# Reading a minibinder's interface with a Spiroplasma YigZ family protein

Target, a YigZ family protein from an unclassified Spiroplasma (possibly one domain of it): MKVIDDALHKIEYTIKNSRFICLIKYVTTEKDARQFINQYLDPKATHNCYCYITNNNEIQKYDDDKEPIRTAGFAMLTYLQKQNITNIVVLNIRYFGKILLGKSRLIHAYKFGLQKLFLNLKLYPLEIIYEYTISFPYEHQKLINKIIKEHQGNIIKQLYSEVIMITFTSNKNTWQHLLPNNTKFAKQTIIQKRKLKND

Starting minibinder, 89 residues: MVVFDEDGLRLSEEEAEEVLDELEEQGYTEEDLREEAAENNDLAKFEVNGRTVVVASDDAFSAASEGNEEKAEALLEFWIALEDLLDDQ

Here is the predicted structure of the unmutated complex.
Amino acid sequence: MKVIDDALHKIEYTIKNSRFICLIKYVTTEKDARQFINQYLDPKATHNCYCYITNNNEIQKYDDDKEPIRTAGFAMLTYLQKQNITNIVVLNIRYFGKILLGKSRLIHAYKFGLQKLFLNLKLYPLEIIYEYTISFPYEHQKLINKIIKEHQGNIIKQLYSEVIMITFTSNKNTWQHLLPNNTKFAKQTIIQKRKLKND
Amino acid sequence: MVVFDEDGLRLSEEEAEEVLDELEEQGYTEEDLREEAAENNDLAKFEVNGRTVVVASDDAFSAASEGNEEKAEALLEFWIALEDLLDDQ
């Protein structure tokens, strides 16, 4: 699965005198997708068509907003699915220009905004990162730091009190078995975009 | 030359170069690719290592894609032709 960056992307274009505004944004939940749609739709437009894929491809919705069935939101959703893109909301706002397009060309007109935007957009593999918070006695400090380093953990925070507390990240979900018995352990799953080496 | 995959996505510069190198090993020069595309609306479909790809000249794609609003119709026709070519199997 691939995702776009965090920026709002917008393009305006005209096909057969109809004006279209296509907006896309990275979102992870249906709630955020609907908030985006409600924020940017134009009640004065002829159509406010949308689609979204959220929850890492588990939720998929569209709305053709009184365009012919399967010509607008559906066409854009199908395009995203074919491209294996997830965690995205698309709003395509149309102002009718008095020239009918026909169903086939209308499908392409709605997809055009995505196609044009994706010409220059970088797509990122979706990856899962585990964030661990551990606490342990001072006598284990050298051992635990060695284990974290040897198993490629990335320490992001350390706190020294009655016990030592370390927060670190890893792409591996196997740390529970590597740590000493008197280590308290909490895990949080973080899903984020993978940076490419050539960025 | 620009190269599109079976889903109509533009390949990266590195991926496109690999595809073009493979076509050269098959006997297609860049001129051969341009001639093939010219007969088919500036698009030419190939099978490379079991992968369907479509090749377009830089001139044809740049003319369609770099146009502002007045060029949107040309780029639309390009996308329609690409999808028709990919669906023609």

The target site centered on a helix carrying hydrophobic Phe112, Phe118 and Leu119 among Arg105, His108, Lys111, Gln115 and Lys116. It also included a strand and loop from Ile11 to Asn17, and a helical patch around Lys82 and Gln83. The starting binder met this surface mainly with its fourth helix.

All structures and binding outcomes here were predicted by computer, not measured. Each mutant was built from and compared with the working design, meaning the best one so far.

## 1. L9Y + W79K + E83W

The binder's loop residue Leu9 rested against target Gln83. On helix 4, Trp79 covered target Phe112, Gln115 and Leu119, while Glu83 touched target His108 and paired with Lys111.

This mutant was predicted to bind more weakly and could not be placed reliably on the target. Putting a charge against hydrophobic side chains while removing a salt bridge probably hurt, though the replacements were not separated.

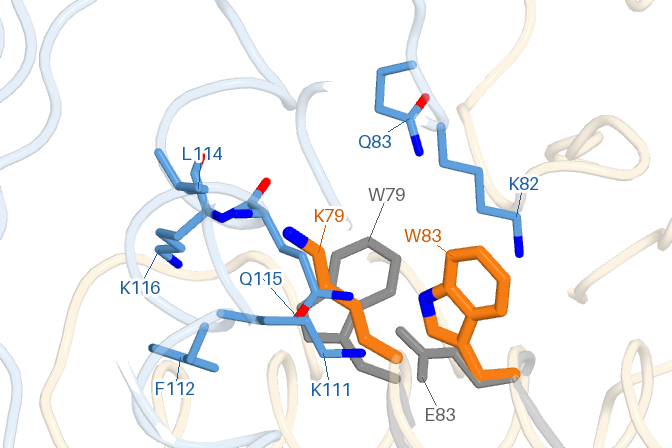
E83W and W79K laid onto the earlier design's pose near target Lys111, Phe112 and Gln115, with old side chains gray, new ones orange and target residues blue. Dashes in these pictures mark polar contacts in a single prediction; the discussion ignores those that don't recur across predictions.

## 2. L9A

Binder Leu9, lying against target Gln83, was shortened to alanine. Predicted binding was essentially unchanged, and the starting design stayed. Ala9 only grazed Gln83, suggesting that this contact contributed little at that stage.

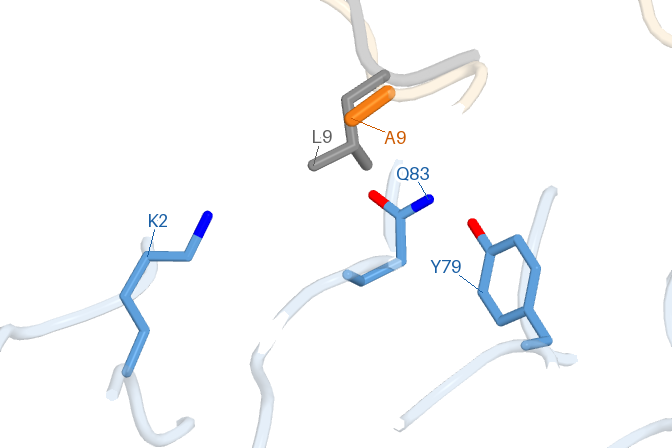
L9A beside target Lys2, Tyr79 and Gln83.

## 3. S65A

Ser65, in a binder loop, hydrogen-bonded through its backbone to target Lys116. Alanine left predicted binding about the same and was not kept. It had no lasting target contact, so the bond was apparently dispensable.

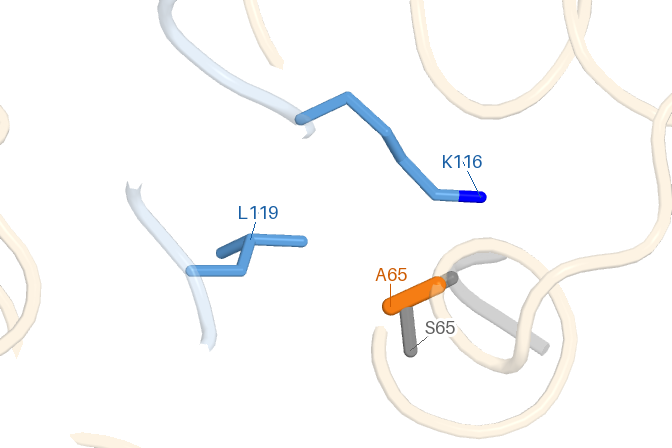
S65A near target Lys116 and Leu119.

## 4. E77Q

Glu77 on binder helix 4 formed a salt bridge with target Arg105. With glutamine there, the prediction was for weaker binding, and no dependable pose emerged. Glutamine is similar in size but neutral, which points to the charge as the useful feature.

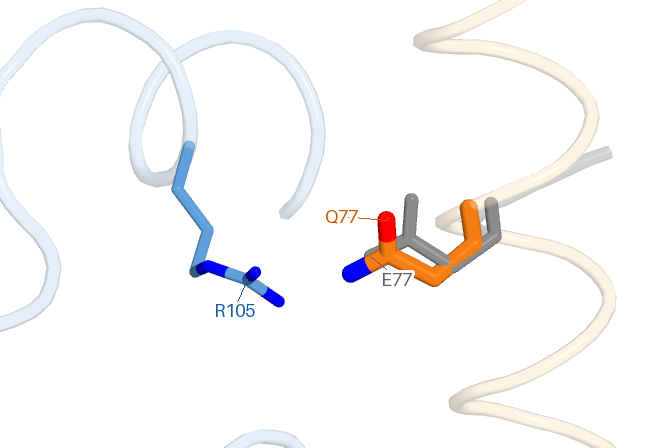
E77Q opposite target Arg105.

## 5. L75Q + W79F

On binder helix 4, Leu75 lay against target Phe112 and Lys116, and Trp79 against target Phe112, Gln115 and Leu119. The mutant was predicted to bind much more tightly and became the working design.

Gln75 retained the Phe112 contact and hydrogen-bonded to Lys116, while Phe79 reached Lys116 as well as the tryptophan's former partners. Elsewhere, binder Phe4 met target Leu119, binder Arg10 bonded to target Asn120, and the backbone of binder Ala64 bonded to Lys116. Binder Glu83 stopped packing against target His108.

A smaller ring may have let the helices settle together, with glutamine suiting the patch's polar edge. Neither replacement was tried alone.

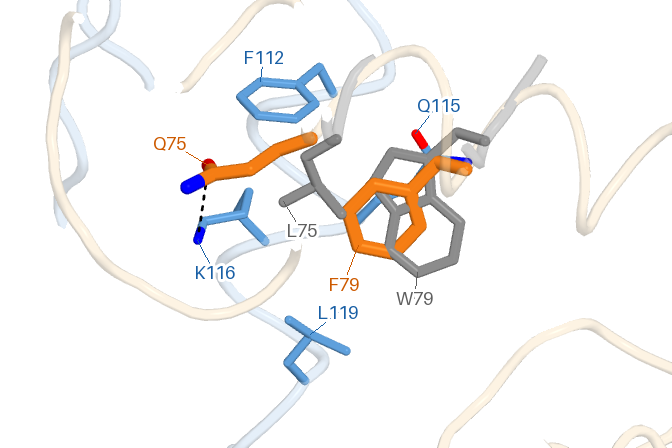
W79F and L75Q against target Phe112, Gln115, Lys116 and Leu119.

## 6. D7N

The backbone of binder loop residue Asp7 hydrogen-bonded to target Gln83. Tighter binding was predicted with asparagine, which was carried forward.

Asn7 preserved that bond, leaned on target Lys82 and hydrogen-bonded to its backbone. Unlike aspartate, an amide side chain can donate a hydrogen bond, which may explain why it did better even beside a lysine.

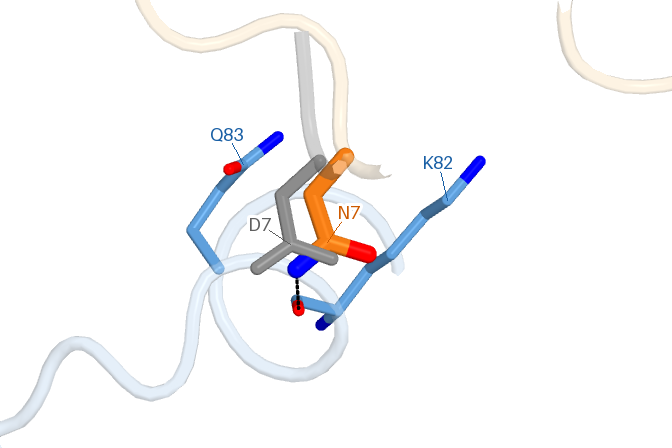
D7N beside target Lys82 and Gln83.

## 7. F79A

Binder Phe79 spanned target Phe112, Gln115, Lys116 and Leu119. Cut back to alanine, the design was predicted to bind far more weakly, and its placement became uncertain. A methyl group presumably could not fill the ring's space, marking this position as a likely anchor.

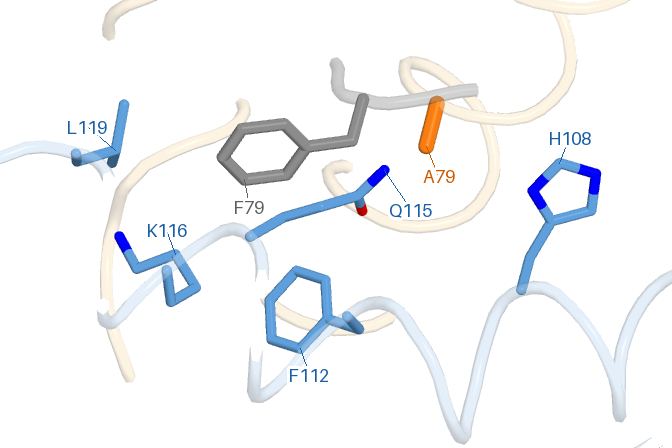
F79A amid target Phe112, Gln115, Lys116 and Leu119.

## 8. F61L

Phe61, on binder helix 3, touched target Leu119. The leucine mutant was predicted to bind more tightly and took over as the working design.

Leu61 still met Leu119, now joined by binder Arg10, and binder Glu69 gained hydrogen bonds to the target backbone at Lys16 and Asn17. The bonds from binder Asn7 to target Lys82 and binder Ser65 to target Lys116 disappeared. These scattered changes suggest that the smaller side chain let the binder shift.

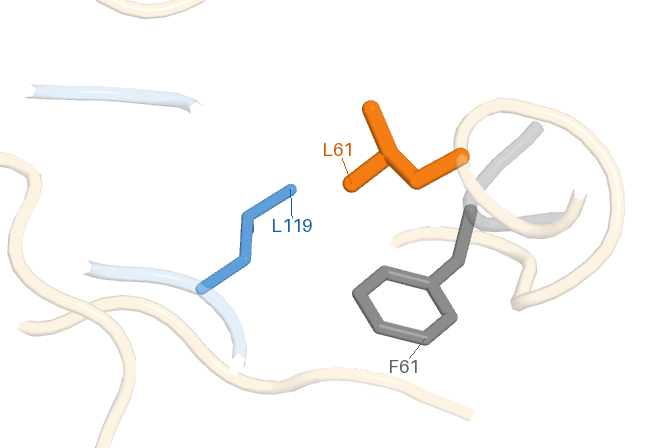
F61L next to target Leu119.

## 9. L61I + E66K + I80Q

Binder Leu61 contacted target Leu119, loop residue Glu66 touched target Ile11, and Ile80 on helix 4 sat against target His108. Predicted binding weakened sharply, so the mutant was dropped.

Ile61 hardly reached Leu119, Lys66 made a backbone bond to target Lys116, and Gln80 both touched and hydrogen-bonded to His108. Binder Ser65 regained its bond, but Glu69 lost its hold on the target backbone and Leu76 left target Arg105. The new hydrogen bonds apparently did not repay those losses, though no single replacement could be blamed.

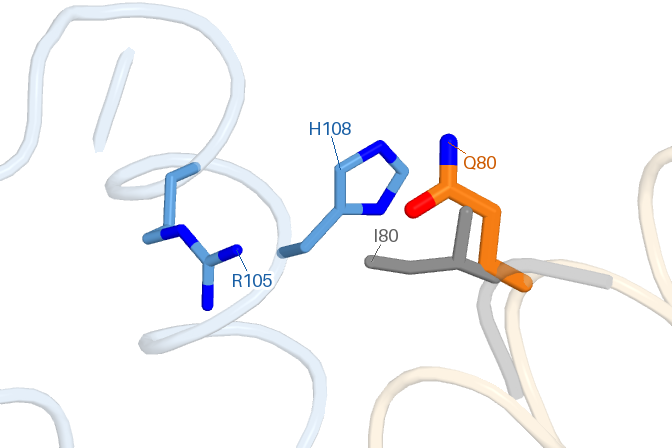
I80Q near target Arg105 and His108.

## 10. E30V + L43M + S65V

Binder Glu30 on helix 2 and Leu43 on strand 2 had no consistent target contact, while Ser65 just brushed target Lys116. Together the replacements were predicted to tighten binding, and all were kept.

Val65 nestled against target Ile11, Phe112 and Lys116, whereas Val30 and Met43 remained uninvolved. The backbone of binder Leu61 bonded to Lys116 and Glu66 met target Glu12, although binder Asp87 lost a salt bridge to target Lys82. Valine at 65 was the likeliest contributor, offering hydrophobic bulk that serine and alanine lack, but it was never isolated.

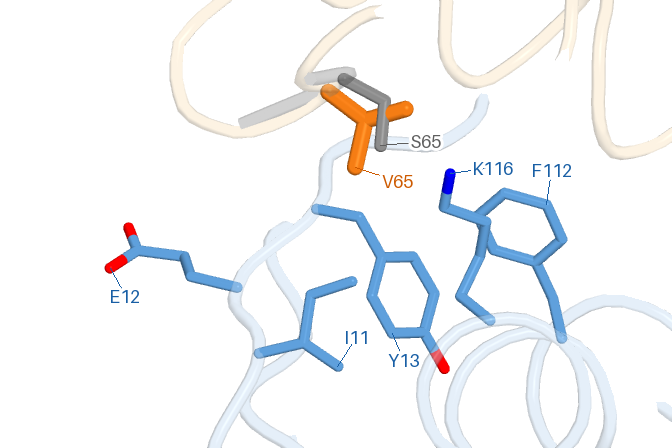
S65V among target Ile11, Phe112 and Lys116.

## 11. M1L + R10P + S57L

Of these binder loop residues, only Arg10 steadily engaged the target, touching Leu119 and hydrogen-bonding to its backbone and to Asn120. The mutant, predicted to bind more tightly, became the working design.

Pro10 traded those bonds for packing against target Phe118 and Leu119. Leu1 and Leu57 found no steady partners, and binder Glu83 lost a hydrogen bond to target His108. Proline may have suited the nonpolar patch and stiffened the loop, though the other replacements could have helped indirectly.

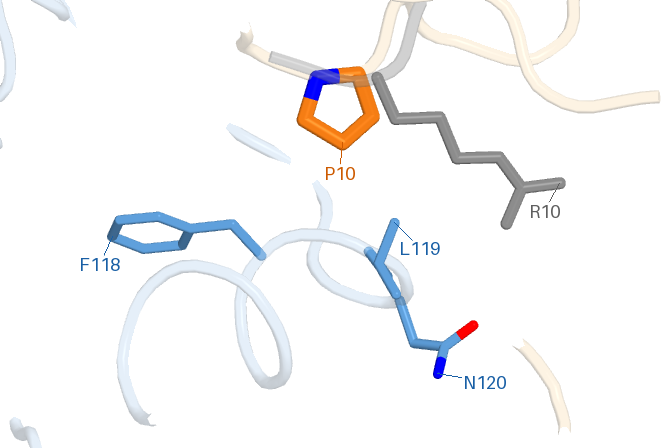
R10P by target Phe118, Leu119 and Asn120.

## 12. N7Y

Binder Asn7 lay against target Lys82 and made a backbone bond to target Gln83. Tyrosine gave weaker predicted binding, so asparagine stayed. Only the backbone bond survived, perhaps because the ring was too bulky to settle against Lys82.

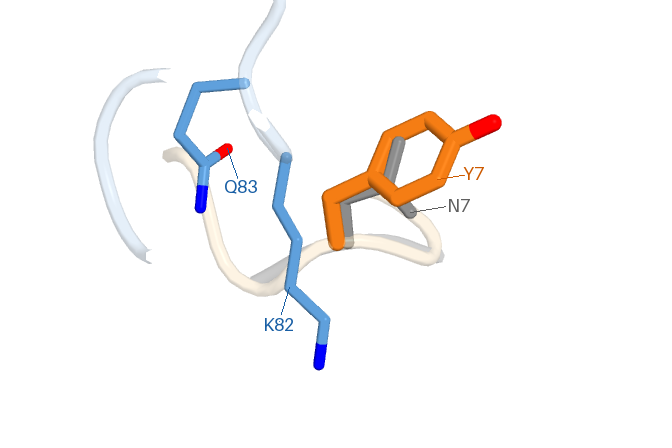
N7Y alongside target Lys82 and Gln83.

## 13. L9Y + A63R + A72T

By now binder Leu9 contacted target Gln83, Phe118 and Leu123. Loop residue Ala63 grazed target Lys116, and Ala72 on helix 4 skimmed target Tyr13, Thr14, Ile15 and Phe112. This combination was predicted to bind much more weakly and was discarded.

Tyr9 met target Tyr79 and Gln83, Arg63 still only grazed Lys116, and Thr72 pressed on Tyr13 and Phe112. Binder Asn7 lost target Lys82, and Glu73 lost target Ile15 and Lys16. The added bulk may have pushed these neighbors out of position.

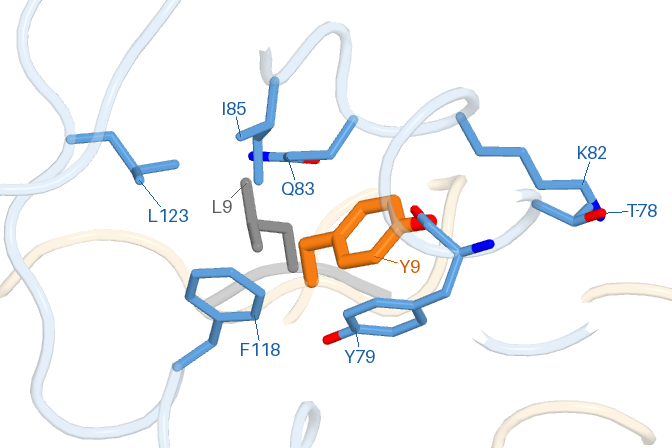
L9Y among target Tyr79, Gln83, Phe118 and Leu123.

## 14. E66P + E69Y + E73I

Binder Glu66 touched target Glu12. On helix 4, Glu69 lay on target Thr14 and bonded to the backbone of Lys16 and Asn17. Binder Glu73 touched target Ile15, bonded to the Lys16 backbone and paired with Arg105.

Far weaker binding was predicted, and the glutamates stayed. Pro66 had no stable contact, Tyr69 kept only Thr14, and Ile73 scarcely reached Ile15. Binder Leu61 regained target Leu119, but Val65 and Gln75 lost packing against target Ile11 and Lys116, respectively. Dismantling the polar network probably cost more than nonpolar surface could supply.

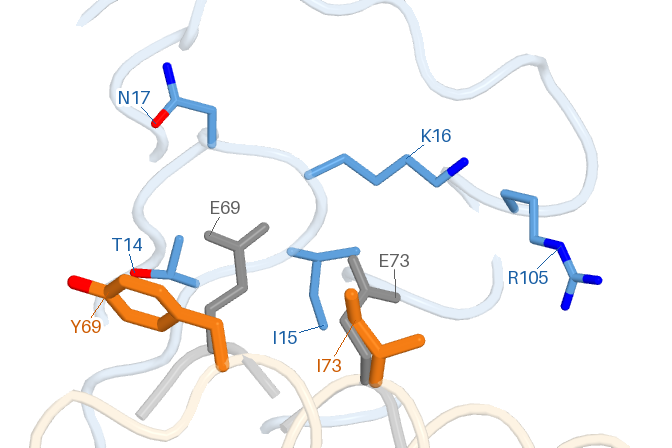
E69Y and E73I near target Thr14, Ile15, Lys16, Asn17 and Arg105.

## 15. L61V + A63L + F79R

Binder Leu61 made a backbone bond to target Lys116, which Ala63 lightly touched, and Phe79 covered target Phe112, Gln115, Lys116 and Leu119. The mutant was predicted to bind far more weakly and was set aside.

No trustworthy pose was available to explain this. Arginine on a hydrophobic patch beside a lysine was a plausible cause, consistent with the earlier lysine and alanine at binder position 79, but the other replacements may have contributed.

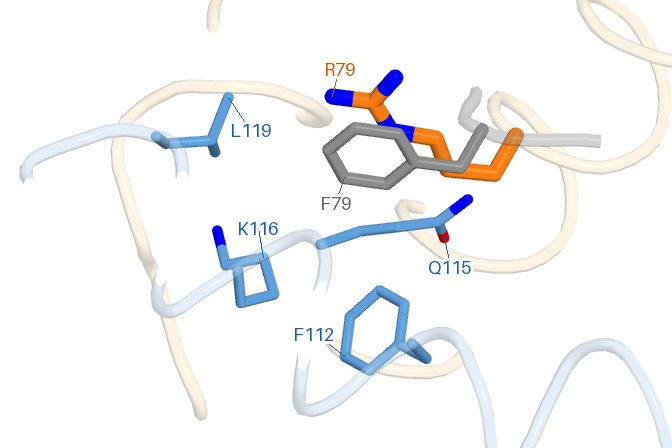
F79R facing target Phe112, Gln115, Lys116 and Leu119.

## What this target wants from a binder

Mutant 11 was the best overall, with a confidently modelled interface and much tighter predicted binding than the start. It carried M1L + D7N + R10P + E30V + L43M + S57L + F61L + S65V + L75Q + W79F.

Final sequence: LVVFDENGLPLSEEEAEEVLDELEEQGYTVEDLREEAAENNDMAKFEVNGRTVVVALDDALSAAVEGNEEKAEAQLEFFIALEDLLDDQ

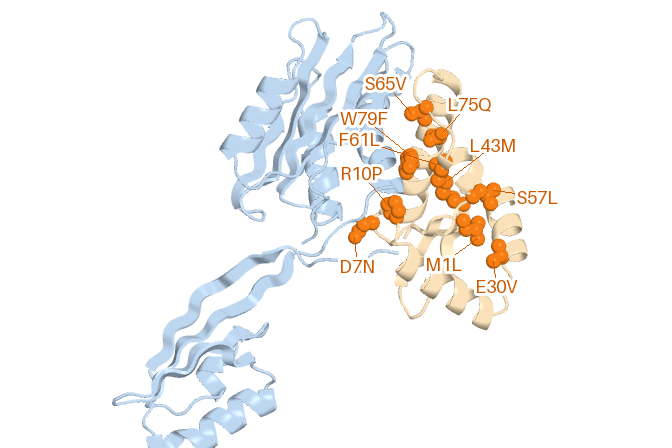
The final complex, with the target pale blue, the binder pale orange and side chains that differ from the start as orange spheres.

The predictions favored a hydrophobic center on binder helix 4, with Phe79 over target Phe112 and Leu119, Leu76 and Ile80 against target His108, and polar Gln75 bonding to target Lys116. Around it, they favored designs with modest nonpolar side chains at binder positions 9, 10, 61 and 65, and a small amide at 7.

Acidic binder residues held the modelled rim: Glu69 and Glu73 at the target backbone around Lys16, Glu73 and Glu77 at target Arg105, and Glu83 at target Lys111. The predictions argued against neutralizing binder Glu77, cutting Phe79 to alanine or putting tyrosine at 7. Less directly, the combined mutants cautioned against a positive charge at 79, tyrosine at 9, and trading the rim glutamates for hydrophobic residues.